# Shaping a minibinder for a YbhB/YbcL family protein

The target is a YbhB/YbcL family Raf kinase inhibitor-like protein from Propionibacteriaceae. The site consists mostly of loops, with a few strand residues, and offers prolines, aromatic rings and exposed backbone.

Target sequence: MKVPQPRLTRTMTVSSPAFTDGGPIPARFTCQGEGLSPALTWAGAPAAAVELALVVSDPDAPHGTFLHWLVTGIAPRDGRLPEGAAPTGSRELPNSARTPGWFAPCPPSGTHRYIFAVHAVDRRLRGESSQHVLDEIADHTIAWGSLTGLVRAR

The binder is an 89-residue miniprotein that meets the site mainly through its first and third helices.

Starting sequence: KSELEELVDYWAQQVMQAYRKELKRLSPEVRKELKKEFKKKLKKEFKKNKDDEEIFASNASIFGFAEKVFLKILKKYIEKYKEEFEKNA

Here is the predicted structure of the unmutated complex.
């Protein structure tokens, strides 16, 4: 998957009560445990935003970036998400394991980065495929932020 | 630790995670046996198909290819251990 890499300065914040930016993701949010999605908090959506999108990816996968979670239709304002859930009214698109929703981190070796990016876009995301939606996000991002967690293979 | 072995390790792990619920219905010993057979077959299939641009076009296409290899092996193991599998639903 080719995921958005905006050249804009990050003006949104993304955080989790489960881990710090650059820190380890607890095992319960990986294949080493239950595999739940972690709780997330985001802030700083600009007034011009029409929609938010959540993109969770592994750039350290051996054959290009692995898409772990793609969520669209998120309300364009500050918000939060409990663990194990998607935002009410959102749309979950297929991940790189070809199913909609969260696919838990599962590196077989080394330490991989998992990037939780929130994008504010200035138009509705209408793509019917995950790659088309990712391209729309890349074309229409007006603000973004990210949180990076690490998973070490066991 | 060749590039091929890293590829096999990665994709076997992702596919087996996707079928975690089914695999947990088999004993740890059976899962180890299945994993070894899957990795051996996947290595052969990746080597045989190394120049196939459709297979390696995206992570989703690679996953789909590895999944097809896995499902044939999983079906064999479910049939071989049918009573255990049905009991541990």
């Amino acid at each position: 998957m080719k995921v958005p890499q905006p050249r804009l300065t990050r003006t949104m914040t993304v955080s989790s009560p489960a881990f710090t930016d650059g820190g380890p993701i607890p095992a319960r949010f990986t294949c080493q445990g239950e595999g739940l999605s972690p709780a997330l908090t985001w802030a700083g959506a600009p007034a011009a935003a029409v929609e938010l999108a959540l993109v969770v990816s592994d750039p350290d996968a051996p054959h290009g970036t692995f898409l772990h979670w793609l969520v669209t239709g998120i309300a364009p304002r500050d918000g939060r998400l409990p663990e194990g859930a998607a935002p009410t009214g959102s749309r979950e698109l297929p991940n790189s394991a070809r199913t909609p929703g969260w696919f838990a981190p599962c590196p077989p070796s080394g330490t991989h980065r998992y990037i939780f990016a929130v994008h504010a876009v200035d138009r509705r995301l209408r793509g019917e495929s995950s790659q088309h939606v990712l391209d729309e996000i890349a074309d229409h991002t007006i603000a973004w932020g990210s949180l990076t967690g690490l998973v070490r293979a066991r | 630790k060749s590039e091929l072995e890293e590829l096999v390790d990665y994709w076997a792990q992702q596919v087996m995670q996707a079928y975690r619920k089914e695999l947990k219905r088999l004993s740890p010993e059976v899962r180890k046996e299945l994993k070894k057979e899957f990795k051996k077959k996947l290595k052969k299939e990746f080597k045989k198909n190394k120049d196939d641009e459709e297979i390696f076009a995206s992570n989703a296409s690679i996953f789909g290819f590895a999944e097809k290899v896995f499902l044939k092996i999983l079906k064999k193991y479910i049939e071989k251990y049918k009573e255990e599998f049905e009991k541990n639903a």

Every structure and every shift in binding described here is computed from a model of the interface, not measured.

## Round 1

Q: What happens when the binder's Leu7 goes to Trp, Ala60 to Asp and Phe63 to Ile?

A: Predicted binding is far weaker, with no reliable placement on the target. Originally, Leu7 in helix 1 and Ala60 in helix 3 only graze the surface, while Phe63 rests against the target's Ala97 and Arg98. Their separate effects cannot be untangled here.

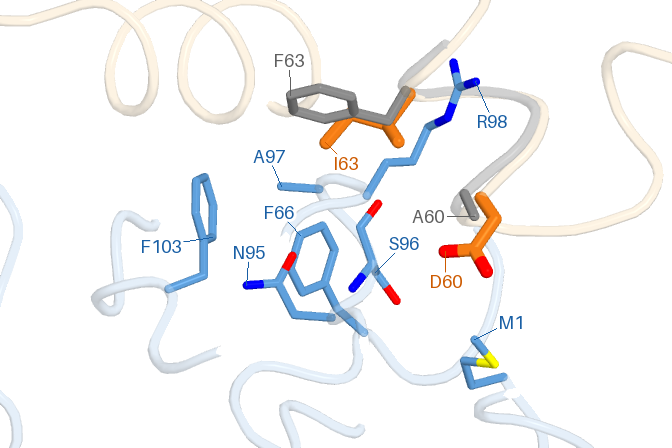
Phe63 to Ile and Ala60 to Asp, overlaid on the earlier pose near target Ala97 and Arg98, with old side chains gray, new ones orange and target residues blue. These views use one predicted model apiece and draw its polar contacts as dashes; the text goes by what most predictions agree on, which may be fewer bonds.

## Round 2

Q: How do Gln17 to Val and Arg20 to Thr fare in helix 1?

A: The pair is expected to hurt. Val17 still meets the target's Cys31, Phe103 and Cys106 but loses Ala104, including a backbone hydrogen bond. Thr20 gives up arginine's bond to the target's Gly33 backbone. Both replacements probably lack the reach.

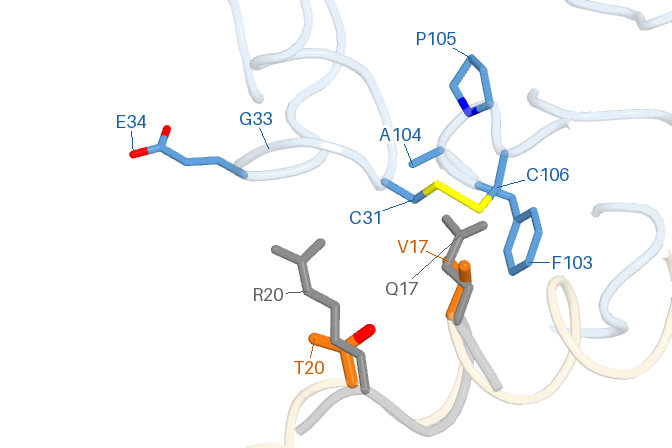
Gln17 to Val and Arg20 to Thr near target Cys31, Gly33 and Ala104.

## Round 3

Q: What about Gln17 to Glu, Arg20 to Tyr and Phe63 to Tyr?

A: This variant badly underperforms in silico. It alters both side chains that bond to the backbone of target Ala104 and Gly33, plus the ring beside target Arg98. Its pose is too uncertain to show which matters most.

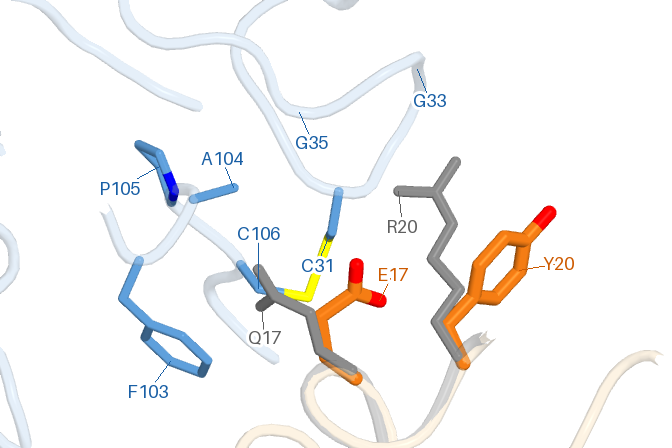
Gln17 to Glu and Arg20 to Tyr near target Gly33 and Ala104.

## Round 4

Q: What does Phe63 to Gln do alone?

A: It is expected to hurt severely, and no dependable complex emerges. A flexible, polar amide seems a poor substitute for a flat, nonpolar ring against the target's Ala97 and Arg98.

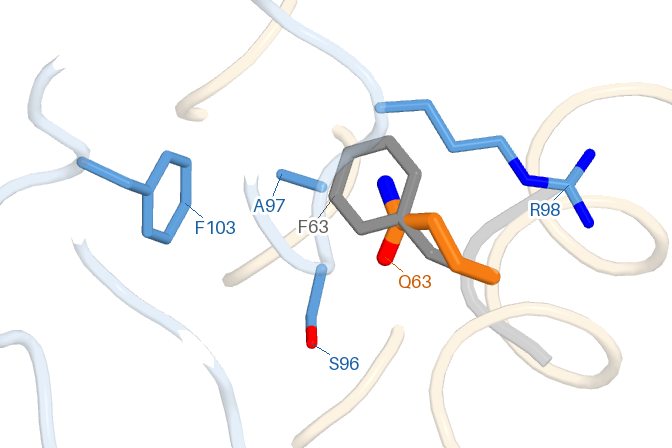
Phe63 to Gln beside target Ala97 and Arg98.

## Round 5

Q: How does the binder respond to Leu7 to Met and Ala60 to Ser?

A: Predicted binding is stronger, making this the best design so far. Where Leu7 only brushed the target's Pro62, Met7 settles against its His63, although binder Phe56 stops packing there. Ser60, like alanine, merely skims target Ser96 and Arg98. Methionine's flexible reach may explain the gain, but neither change is tested alone.

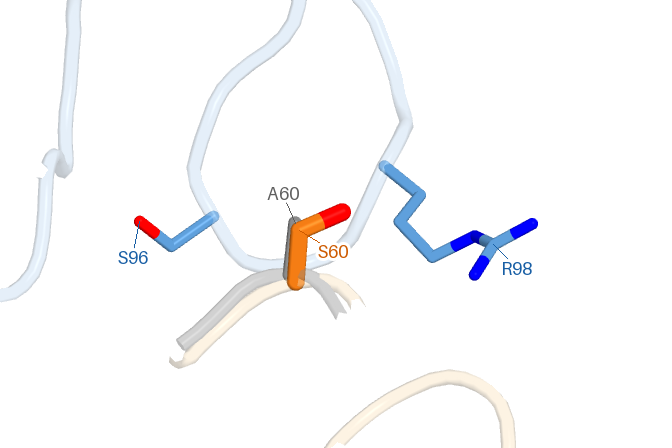
Ala60 to Ser beside target Ser96 and Arg98.

## Round 6

Q: What follows from Arg20 to Tyr with Ser61 to Gly?

A: Predicted binding weakens. Tyr20 loses the hydrogen bond to target Gly33, and binder Gln17 also lets go of target Ala104. Gly61 gives up a faint touch on target Arg98 and might loosen helix 3, so either change could contribute.

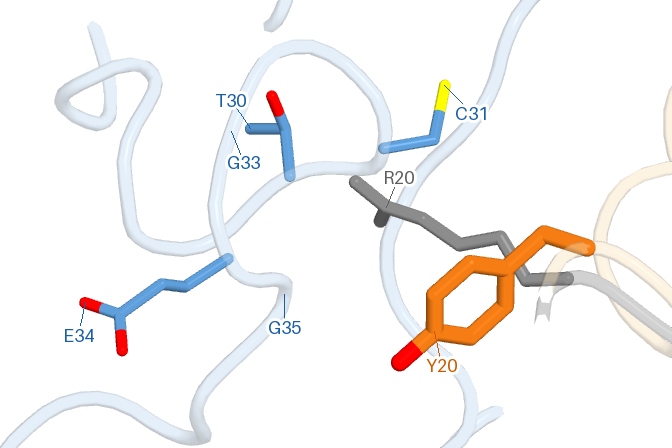
Arg20 to Tyr near target Cys31 and Gly33.

## Round 7

Q: And Gln14 to Met together with Phe63 to Val?

A: The combination underperforms heavily in silico, leaving no trustworthy pose. Methionine cannot replicate Gln14's hydrogen bond to the target's Cys106 backbone, and valine offers target Ala97 and Arg98 less surface than a ring. Both losses plausibly count.

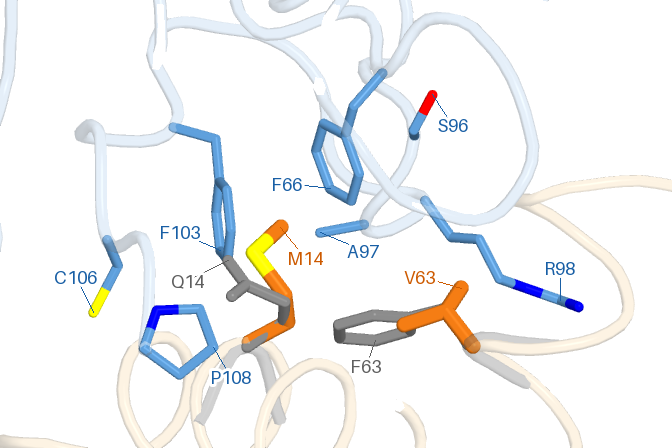
Phe63 to Val and Gln14 to Met, overlaid on the earlier pose near target Arg98 and Cys106.

## Round 8

Q: What comes of Gln17 to Leu, Ser60 to Ala and Ile62 to Leu?

A: The trio outperforms the best design so far in silico, and all three changes carry forward. Leu17 forfeits a hydrogen bond but still covers the target's Cys31, Phe103, Ala104 and Cys106, a largely nonpolar patch. The restored Ala60 now leans on target Arg98, and Leu62 keeps the contact with target His63.

Elsewhere, binder Glu6 and Met7 reach target Pro62, and binder Arg20 adds a bond to the target's Cys31 backbone. The benefit may come from a closer overall fit.

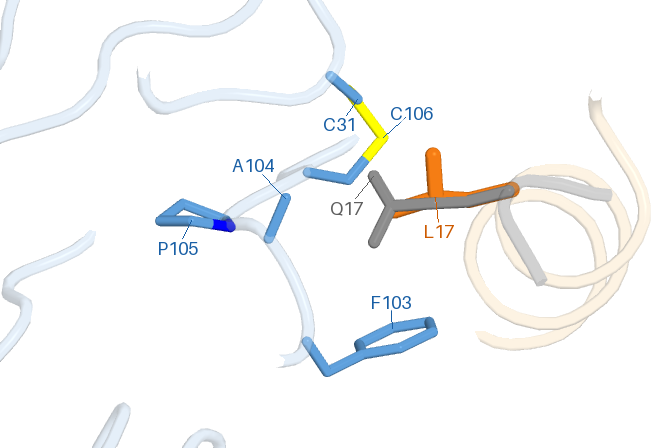
Gln17 to Leu among target Cys31, Phe103, Ala104 and Cys106.

## Round 9

Q: What is the effect of Phe63 to Tyr by itself?

A: Predicted binding is much weaker, and the binder's placement becomes unreliable. Tyrosine adds only a hydroxyl, which suggests that the spot by target Ala97 and Arg98 cannot accommodate the extra length or polarity.

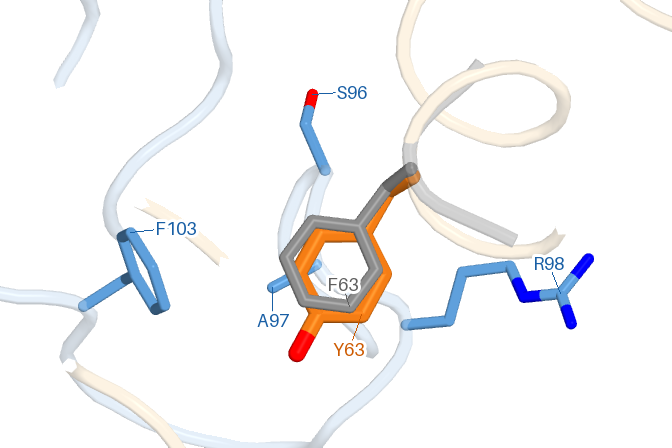
Phe63 to Tyr beside target Ala97 and Arg98.

## Round 10

Q: How does Trp11 to Phe play out in helix 1?

A: It is expected to help, and it is kept. Trp11 lay against the target's Phe66, whereas the smaller Phe11 only grazes that ring and target His63. Binder Gln14 now reaches Phe66, while binder Glu6 slips off target Pro62. A smaller ring may give its neighbors room to settle, though the contacts do not clearly explain the gain.

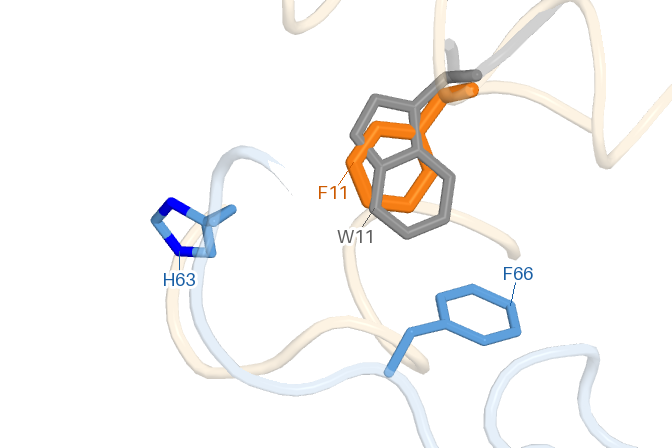
Trp11 to Phe near target His63 and Phe66.

## Round 11

Q: Where does Glu6 to Thr lead?

A: Predicted binding is essentially unchanged, so Glu6 stays. Threonine sits against the target's Pro62, which glutamate only brushes, but the added contact brings no evident benefit.

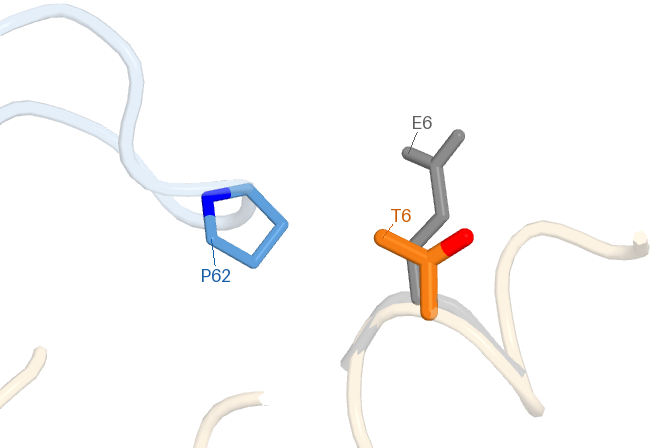
Glu6 to Thr beside target Pro62.

## Round 12

Q: What about Tyr10 to Met with Gly64 to Ala?

A: This pair underperforms in silico. Tyr10, in helix 1, nestles among the target's Ala61, Pro62, Phe66, Pro108 and His112, and methionine loses Ala61 and His112. Ala64 gains contact with target Arg98, as does binder Glu6 with target Pro62, but these apparently cannot make up for the missing ring.

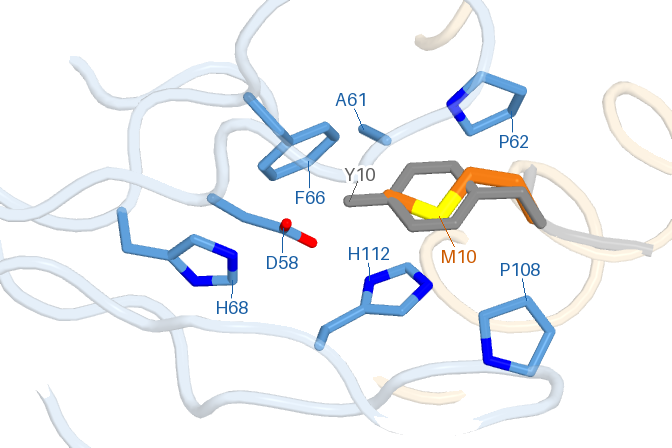
Tyr10 to Met among target Ala61, Phe66, Pro108 and His112.

## Round 13

Q: How do Leu17 to Gln and Leu62 to Val compare?

A: They come out about level in silico, and both leucines stay. Gln17 regains its bond to the target's Ala104 backbone, and Val62 holds on to target His63. Binder Phe11 and Asn59 also meet His63, and binder Ala60 reaches target Ser96. Either pairing seems workable, although opposing effects could be cancelling.

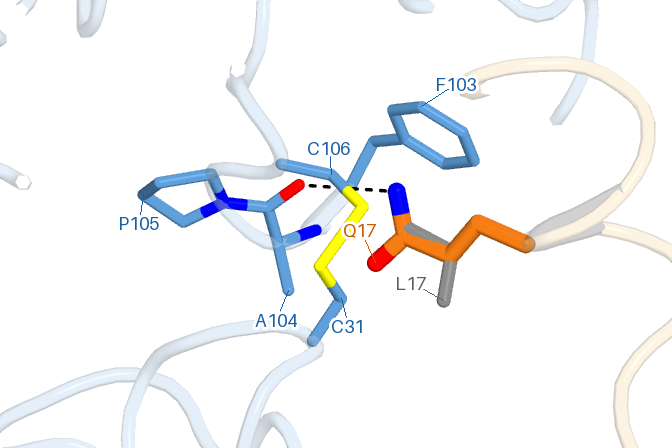
Leu17 to Gln near target Phe103, Ala104 and Cys106.

## Round 14

Q: What does Tyr10 to Val do?

A: It is expected to hurt greatly, with no credible pose remaining. Short, branched valine probably cannot span the space between the target's Pro62 and His112, and it is also less suited to a helix.

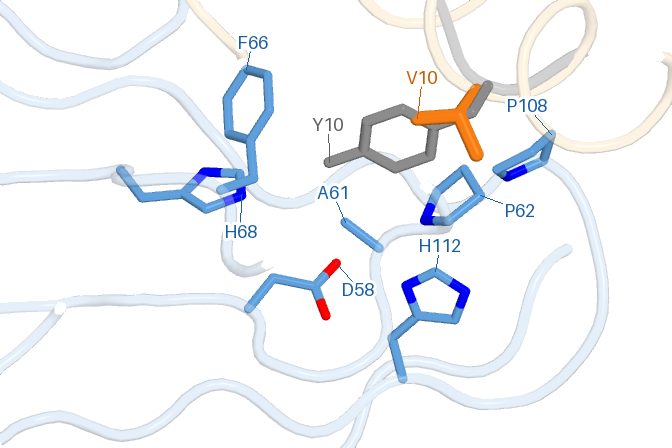
Tyr10 to Val, overlaid on the earlier pose near target Pro62, Phe66 and His112.

## Round 15

Q: What happens with Tyr10 to Trp, Gln14 to Arg and Ala18 to Arg?

A: Predicted binding falls sharply, and the complex is too uncertain to read. Beforehand, Gln14 touches target Phe66 and Phe103 and bonds to Cys106, while Ala18 skims Phe103. Three larger side chains, two of them charged, may overcrowd this face of helix 1.

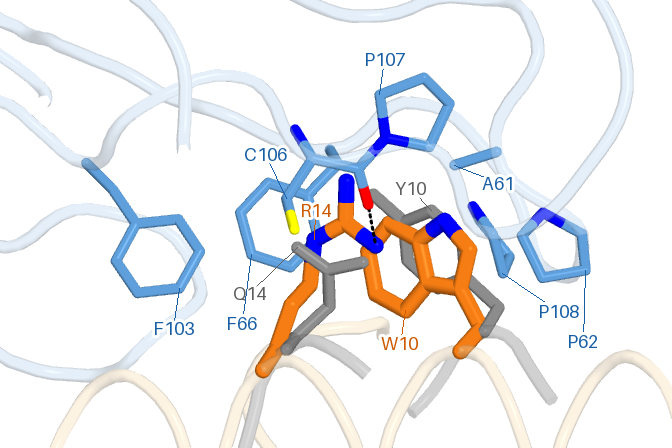
Tyr10 to Trp and Gln14 to Arg near target Phe66, Phe103 and Cys106.

## The resulting design

The overall best is the design from round 10, with far stronger predicted binding than the start and a confidently modelled interface. It carries Leu7 to Met, Trp11 to Phe, Gln17 to Leu and Ile62 to Leu.

Final sequence: KSELEEMVDYFAQQVMLAYRKELKRLSPEVRKELKKEFKKKLKKEFKKNKDDEEIFASNASLFGFAEKVFLKILKKYIEKYKEEFEKNA

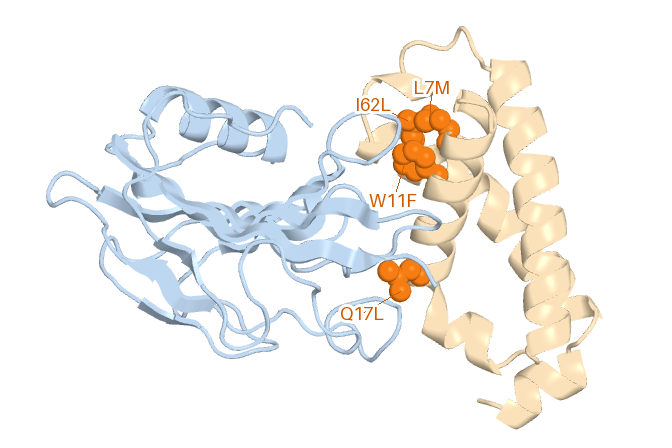
The final complex, with the target pale blue, the binder pale orange and side chains that differ from the start as orange spheres.

## What this target wants

On helix 1, the predictions favor Tyr10 among the target's prolines and aromatic rings, flexible Met7 against target Pro62 and His63, and Phe over Trp at position 11. Leu or Gln at position 17 can cover the patch around target Phe103. Gln14 and Arg20 supply hydrogen bonds to the target's backbone and seem worth keeping, though neither is changed alone.

On helix 3, the clearest preference is Phe63 against target Ala97 and Arg98, where even tyrosine fares poorly. A small residue at 60 and an aliphatic one at 62 fit alongside it. Binder Asn59 and the backbone of nearby Phe56, both unvaried, hydrogen-bond to the target loop from His63 to Thr65.

The predictions argue against replacing Phe63, shrinking Tyr10, giving up Arg20's reach, or loading helix 1's contact face with several bulky or charged side chains at once.